Antibody Fv design against a DUF2630 family protein

The target is a DUF2630 family protein from Acidimicrobiia, possibly a single domain of it.

Target sequence: MLLRDTIDELDGLIVELVELRDSLTRAEQAESVDNALWDAEAALRRVARRADARAHTVRRAIELQLAEETHRDGPNDLRTA

Starting Fv, with heavy (HC) and light (LC) chains each numbered sequentially: VH: EVQLVESGGGLVQPGKSLKLSCEASGFTFSDYDDHWVRQAPGRGLESVAYINYDGSYKKYADAVKGRFTVSRDNAKNLLFLQMNILKSEDTAMYYCAREGDDIDYWGQGTMVTVSS VL: DIQMTQSPSSLPASLGDRVTINCQASQDVGISLNWYQQKPGKAPKLLIYYAYLLEDGVPSRFSGSGSGRDSSFTISSLESEDIGSYYCQQFKSSPWTFGPGTKLEIK

In silico complex, binder last:
């Protein structure tokens, strides 16, 4: 679930970045750069936010897994033996 | 808790002006782009205006260009929509909305009614 | 501006039905497309982003598919809390635009 969701979101980010590059290339060729640069900043900031939000989601899942592993592997295995 | 609270709606006559406000709290307002979106009674959602995080870039729907101006005051956590030369087709609920990775938080809306 | 259309505009359905709403863009939007739910008197709520990814906390009976100009939204088994209006929205280019909406009603 988490890994597949993360892969799928990465695929979406890659598509968005490729589309942005293509849009900038077209704007450069047509010499219509003013709004294209403003739109590019907004798009890059949006992509950065999505990546950051995913990183936090992954970090929270890692922390939860570590807490569960510490509890499951608790002292009953070693100290009572 | 992220909150957006619109105010300033009301009943106005055609040709008059109205200024809407949106107060943001629970997040760093100056890090986010913002939108005004409206919904006429019984109709769908329509984007009205966009403003980037520091106010240096703005975009408007064709229906409101030249009549509406979006602005923001980052020191006070306020977003504004100045609506001039109001028309009956501007009658709608107006929402302010934050752009995170998507439009992720919306206010409750403020109703604007333009009627003679 | 990219124009968005939806069909149907009104959709009467029974509890437990599979419901499908279609969305079409005037230009290729790739997967830069969202689906929103709006209940009466409430602000819209994001359900699906990148055409097919579920927002956190959204039930798995909701799904999205498609890319380019044609996308669809499906509820696999309608529940009473799903009544409301549904909107597609493109974020490929500014200004972001919404479909005209589909009103989902109990018949």
């Amino acid at each position: 679930m988490l890994l597949r969701d993360t892969i799928d979101e990465l695929d979406g980010l890659i598509v968005e970045l490729v589309e942005l590059r293509d849009s900038l290339t077209r704007a450069e060729q047509a010499e219509s750069v003013d709004n294209a640069l403003w739109d590019a900043e907004a798009a890059l900031r949006r992509v950065a936010r999505r990546a950051d939000a995913r990183a936090h989601t992954v970090r929270r899942a890692i922390e939860l897994q570590l807490a569960e592993e510490t509890h499951r592997d608790g002292p009953n295995d070693l100290r009572t033996a | 808790e992220v909150q957006l609270v619109e105010s300033g709606g009301g009943l106005v006559q055609p040709g008059k002006s109205l200024k809407l406000s949106c107060e943001a709290s629970g997040f760093t307002f100056s890090d986010y782009d913002d939108h005004w979106v409206r919904q006429a009674p019984g109709r769908g959602l329509e984007s009205v205006a966009y403003i980037n995080y520091d106010g240096s870039y703005k975009k408007y729907a064709d229906a409101v260009k030249g009549r509406f101006t979006v602005s923001r005051d980052n020191a006070k956590n306020l977003l504004f929509l100045q609506m001039n030369i109001l028309k009956s087709e501007d009658t709608a609920m107006y929402y302010c909305a934050r752009e995170g990775d998507d439009i992720d938080y919306w206010g409750q809306g403020t109703m604007v009614t333009v009627s003679s | 501006d990219i124009q968005m259309t939806q069909s149907p505009s009104s959709l009467p359905a029974s509890l437990g039905d599979r419901v499908t709403i279609n969305c079409q863009a005037s230009q290729d939007v790739g997967i830069s497309l969202n689906w929103y739910q709006q209940k009466p008197g409430k602000a819209p709520k994001l359900l699906i982003y990148y055409a097919y990814l579920l927002e956190d906390g959204v039930p798995s009976r909701f799904s999205g598919s498609g890319s380019g100009r044609d996308s669809s939204f499906t509820i696999s088994s309608l529940e009473s809390e799903d009544i409301g209006s549904y909107y597609c929205q493109q974020f490929k280019s500014s200004p972001w635009t919404f479909g005209p909406g589909t009103k989902l009603e109990i018949k």

All structures and effects on binding described here are computed estimates, untested by experiment.

Round 1. HC S56V+Y57T was predicted to leave the Fv a much poorer binder than its parent, the starting design. HC Ser56 and Tyr57, in CDR-H2, had both rested against target Trp38. The variant could not be placed reliably, so its contacts are unknown, but two short, branched side chains may have been a poor substitute for a serine and an aromatic ring beside the indole.

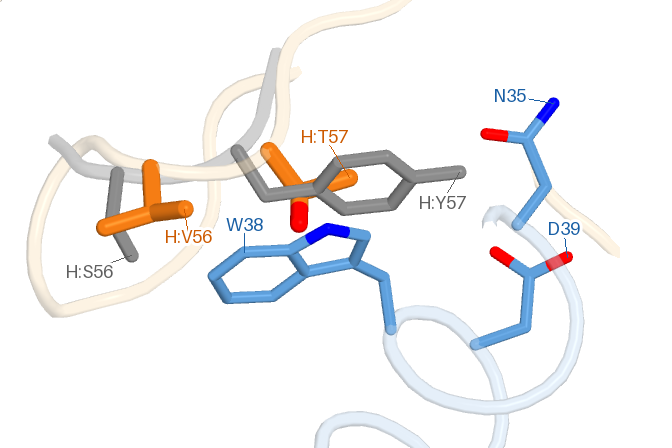
HC S56V+Y57T overlaid on the parent's pose near target Asn35, Trp38 and Asp39, with old side chains gray, new ones orange and target residues blue. Throughout, dashed lines are the polar contacts of just the one model drawn; only those that persist from model to model count as bonds in the text.

Round 2. The affinity of HC I103F + LC S94A was estimated to be higher than the parent's, and it became the new parent. HC 103 in CDR-H3 had no stable target contact as either residue, and LC 94 in CDR-L3 only grazed target Asp39 before and after. Elsewhere, LC Tyr49 gained a hydrogen bond to target Glu9, LC Lys92 traded its salt bridge with target Glu19 for a hydrogen bond to Ser23, and HC Ser56 eased off target Trp38. Any benefit was probably indirect.

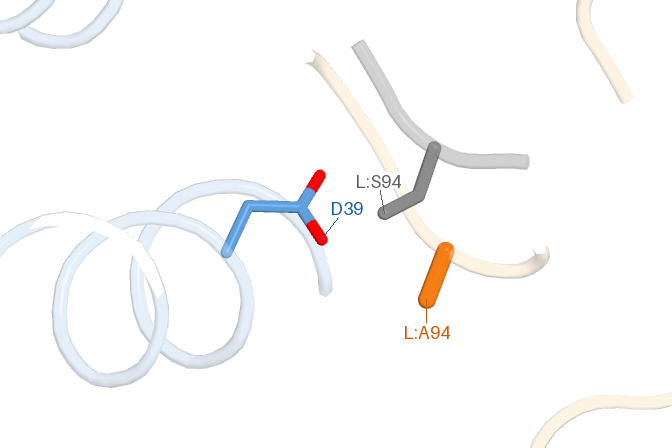
LC S94A beside target Asp39.

Round 3. With HC D33W + LC I31H, the modeled complex was far weaker. In CDR-H1, HC Asp33 had formed a salt bridge with target Arg45. In CDR-L1, LC Ile31 had lain against target Gly12 and Val15, with a backbone hydrogen bond to Glu19. No dependable pose emerged. The tryptophan may have been too bulky, or the histidine too polar for that small nonpolar patch.

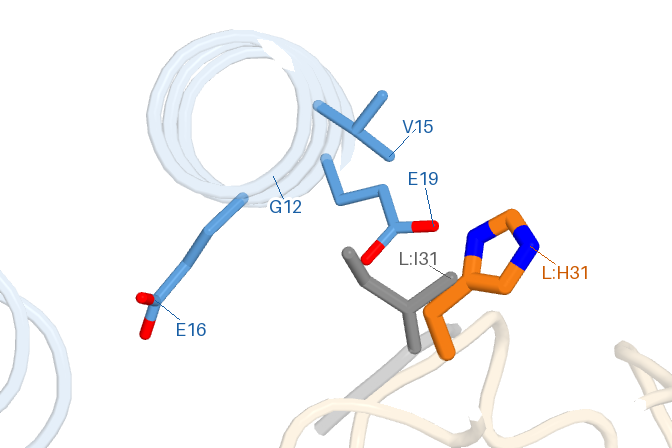
LC I31H overlaid on the parent's pose, with target Gly12, Val15, Glu16 and Glu19.

Round 4. Here LC W96Y raised predicted binding and was carried forward. The CDR-L3 tryptophan had leaned on target Arg46, whereas the tyrosine hydrogen-bonded to it. A phenolic hydroxyl can accept a hydrogen bond from a guanidinium group, as an indole NH cannot, and this apparently outweighed the loss of LC Phe91's backbone bond to the same arginine.

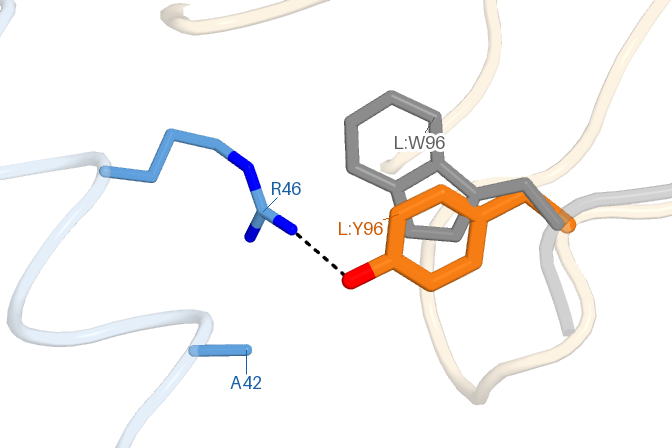
LC W96Y with target Ala42 and Arg46.

Round 5. LC Y52E+S93T was predicted to make a much poorer binder than the parent. LC Tyr52 in CDR-L2 had just brushed target Gly12, and the glutamate found no lasting partner. LC Thr93 kept the serine's hydrogen bond to target Asp39. These small changes do not explain the drop, although added negative charge near the target's acidic Asp8 to Glu19 stretch might have contributed.

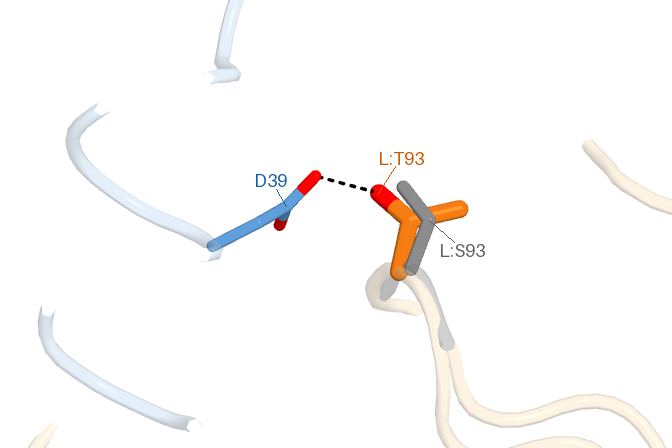
LC S93T beside target Asp39.

Round 6. The affinity of HC S56R + LC S32H was estimated to be lower than the parent's. HC Arg56 lay against target Trp38, which the serine now scarcely reached, and LC His32 turned a marginal contact into packing and a hydrogen bond with target Glu19. Other contacts shifted: HC Tyr57 switched its hydrogen bond from target Asn35 to Asp39, LC Tyr50 came off target Arg50, and LC Lys92 lost target Ser23. The larger side chains may have gained contacts at their neighbors' expense.

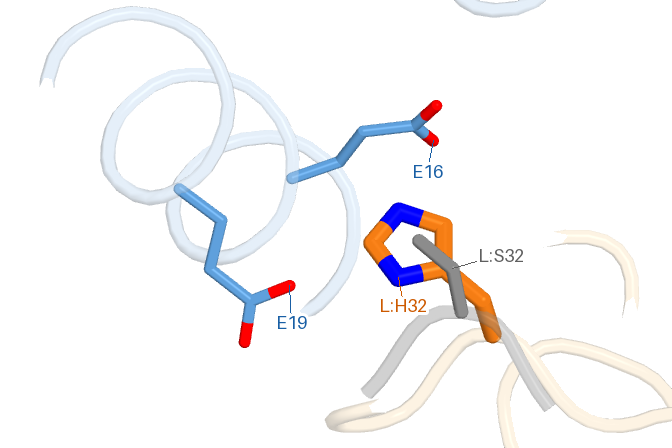
LC S32H with target Glu16 and Glu19.

Round 7. When HC Y57I+G100T was introduced, the computed complex was much weaker. HC Tyr57 had covered target Trp38 and hydrogen-bonded to Asn35, while HC Gly100 in CDR-H3 sat just within reach of target Arg46 and Arg49. The variant's placement was too uncertain to read. As in round 1, the ring and hydroxyl of HC Tyr57 were gone, but a branched threonine could also have crowded CDR-H3.

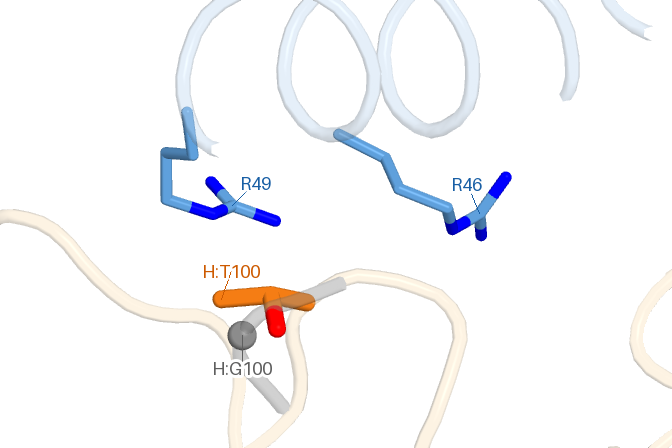
HC G100T overlaid on the parent's pose, with target Arg46 and Arg49.

Round 8. HC Y32Q+D33Y improved predicted binding and became the parent. HC Asp33 by now made only a glancing contact with target Ala42, whereas Tyr33 settled against both Ala42 and Arg45. HC Gln32 gave up the old tyrosine's contact with target Arg49, but HC Phe29 picked that residue up, and HC Asp31 gained a salt bridge to target Arg45. A ring over a methyl group and an arginine stem, with a carboxylate nearby, plausibly outweighed the losses, which included HC Tyr53's hydrogen bond to target Glu41.

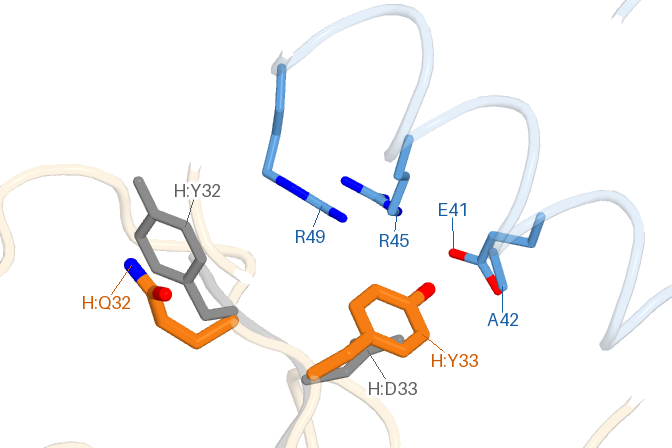
HC Y32Q+D33Y with target Glu41, Ala42, Arg45 and Arg49.

Round 9. Against the parent, HC S56G + LC L53S was predicted to bind far less well. HC Ser56, back against target Trp38 in this parent, became a glycine that hardly met it. In CDR-L2, LC Leu53 had rested on target Asp8, and the serine made no stable contact. LC Ile31 and Tyr50 also lost target Gly12, suggesting that trimming these side chains loosened the surrounding fit.

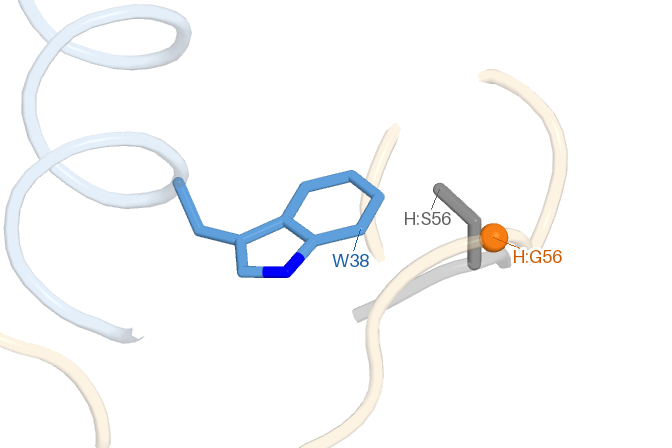
HC S56G beside target Trp38.

Round 10. The estimated affinity of HC F103T + LC S93D fell far below the parent's. HC 103 was only marginally in touch with target Arg50 either way. LC Ser93, however, had hydrogen-bonded to target Asp39, and the aspartate put like charges side by side. LC Ala94 lost its backbone bond to that residue too. Repulsion is the likeliest explanation, though the phenylalanine may have mattered for loop support.

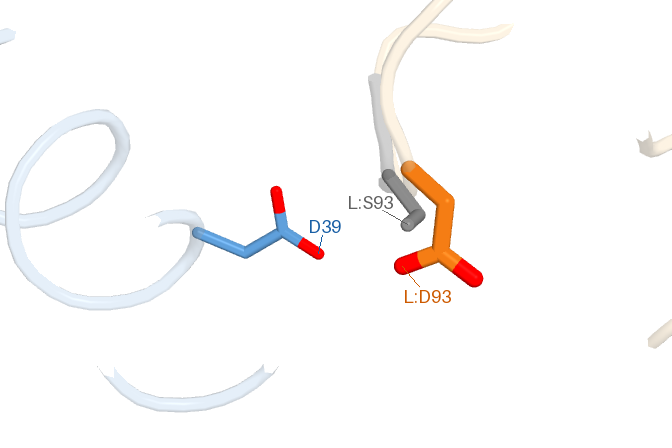
LC S93D beside target Asp39.

Round 11. With HC D102A + LC Y96W, the modeled complex was much weaker. HC 102 in CDR-H3 only skirted target Arg50 as aspartate or alanine. Restoring LC Trp96 removed the hydrogen bond to target Arg46 and left little contact in its place. That agrees with round 4, although the alanine's share cannot be separated.

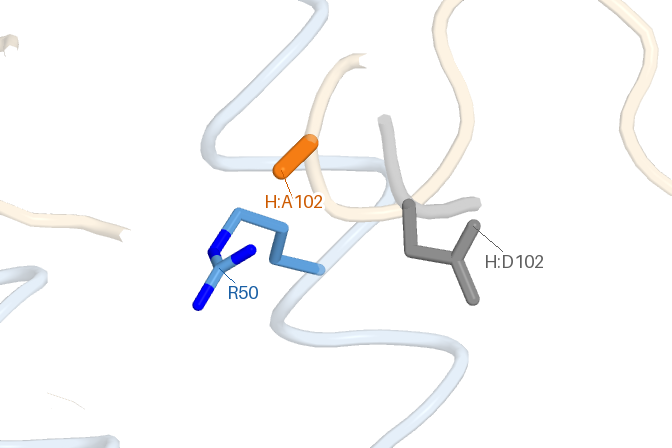
HC D102A near target Arg50.

Round 12. LC L53G sharply lowered predicted binding. The leucine's contact with target Asp8 disappeared, LC Ile31 and Tyr50 again left target Gly12, and HC Ser56 came away from target Trp38. This single mutation echoed round 9, suggesting that the leucine's bulk helps seat the light chain on the helix.

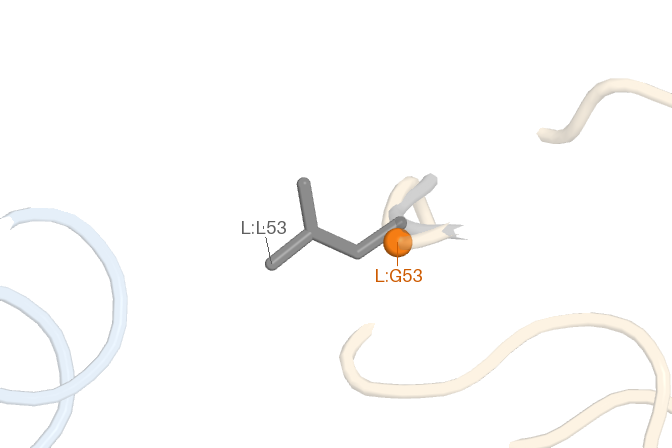
LC L53G, with the parent overlaid on the new pose and no target residue close enough to draw.

Round 13. HC G100A+D102S was predicted to yield a better binder, and it replaced the parent. HC Ala100 kept the backbone hydrogen bond that the glycine now made to target Arg49, and HC Ser102 remained at the fringe of target Arg50. HC Asp31 lost its packing against target Arg45. The contacts do not account for the gain; alanine may have stiffened CDR-H3 without the bulk of the threonine in round 7.

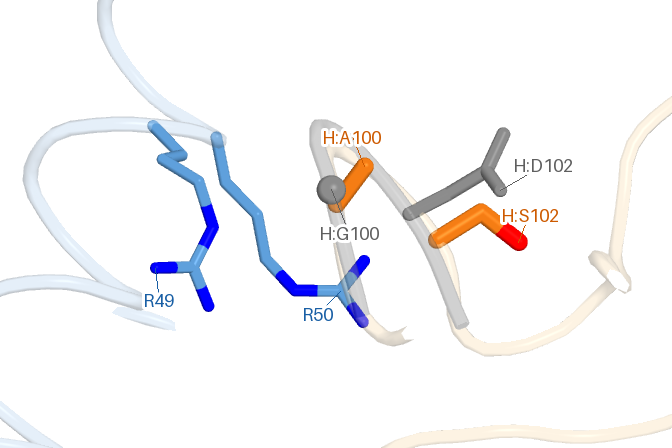
HC G100A+D102S with target Arg49 and Arg50.

Round 14. The affinity of HC Y33G + LC Y49G was estimated to be far lower than the parent's. HC Tyr33 had covered target Ala42 and Arg45. LC Tyr49, a framework residue, had lain against target Glu9 and Arg50 and hydrogen-bonded to Glu9. Neither glycine held a contact, and the salt bridges from HC Asp31 to target Arg45 and HC Glu99 to target Arg49 also went. The rings probably supported nearby charge pairs as well as burying surface.

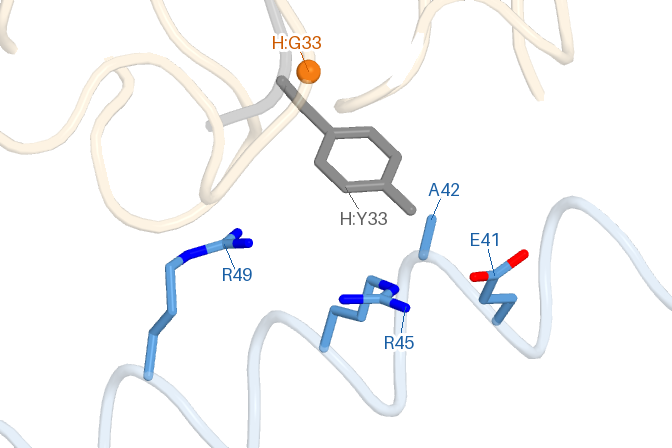
HC Y33G with target Glu41, Ala42, Arg45 and Arg49.

Round 15. When LC I31E+K92R was introduced, the predicted complex was far weaker, with no trustworthy pose. LC Ile31 had covered target Gly12 and Val15, and LC Lys92 in CDR-L3 had hydrogen-bonded to target Ser23 and the Glu19 backbone. A carboxylate would be ill suited to a nonpolar patch bordered by target Glu16 and Glu19, though the bulkier arginine may also have interfered.

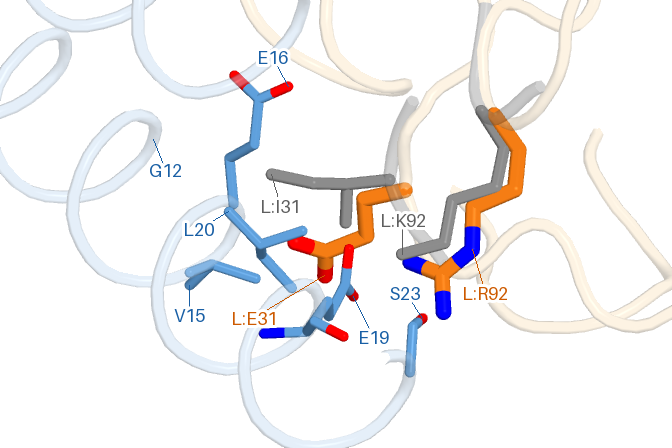
LC I31E+K92R overlaid on the parent's pose, with target Gly12, Val15, Glu16, Glu19, Leu20 and Ser23.

Round 16. Here HC E99D greatly reduced predicted binding. The CDR-H3 glutamate had formed salt bridges with both target Arg46 and Arg49, but the aspartate, one methylene shorter, held only Arg46. LC Tyr96 lost its hydrogen bond to target Arg46, and LC Ala94 its backbone bond to target Asp39. With charge unchanged, reach appeared to be what mattered.

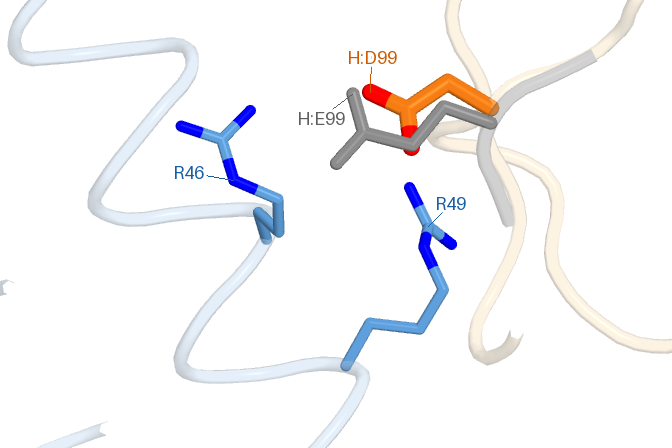
HC E99D with target Arg46 and Arg49.

The best design was the one from round 13, carrying HC Y32Q+D33Y+G100A+D102S+I103F and LC S94A+W96Y. It had a confidently modeled interface and was predicted to bind far better than the starting Fv.

Final sequence: VH: EVQLVESGGGLVQPGKSLKLSCEASGFTFSDQYDHWVRQAPGRGLESVAYINYDGSYKKYADAVKGRFTVSRDNAKNLLFLQMNILKSEDTAMYYCAREADSFDYWGQGTMVTVSS VL: DIQMTQSPSSLPASLGDRVTINCQASQDVGISLNWYQQKPGKAPKLLIYYAYLLEDGVPSRFSGSGSGRDSSFTISSLESEDIGSYYCQQFKSAPYTFGPGTKLEIK

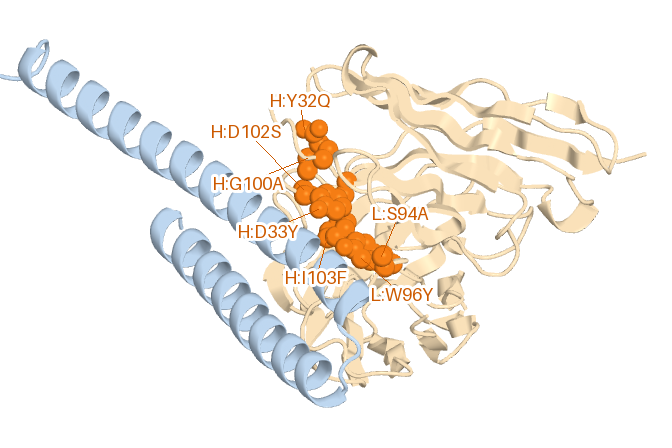
The final complex, with the target pale blue, the Fv pale orange and side chains that differ from the start as orange spheres.

The predictions favor a binder that meets the target's helical arginine cluster with well-placed carboxylates and tyrosines. HC Glu99 spans target Arg46 and Arg49, HC Asp31 pairs with target Arg45 and Arg49, and LC Tyr96 hydrogen-bonds to target Arg46. HC Tyr33 and Tyr53 lie against target Arg45. Not every acid is needed, since the final design dispensed with those at HC 33 and 102.

On the target's acidic stretch, the models favor nonpolar and aromatic side chains: LC Leu53 at target Asp8, LC Ile31 over target Gly12 and Val15, and LC Tyr49 and Tyr50 hydrogen-bonding to target Glu9 and Glu16 while both contact Arg50. Target Trp38 appears to suit the ring of HC Tyr57 with a serine at HC 56, and target Asp39 a neutral hydrogen-bond donor such as LC Ser93.

The evidence is cleanest for LC Tyr96, LC Leu53 and HC Glu99, each tested alone; the other preferences rest on paired mutations or modeled contacts. The predictions argue against shortening HC Glu99, stripping LC Leu53 or the contacting tyrosines, placing acids beside the target's own carboxylates, and adding bulk that displaces neighboring contacts.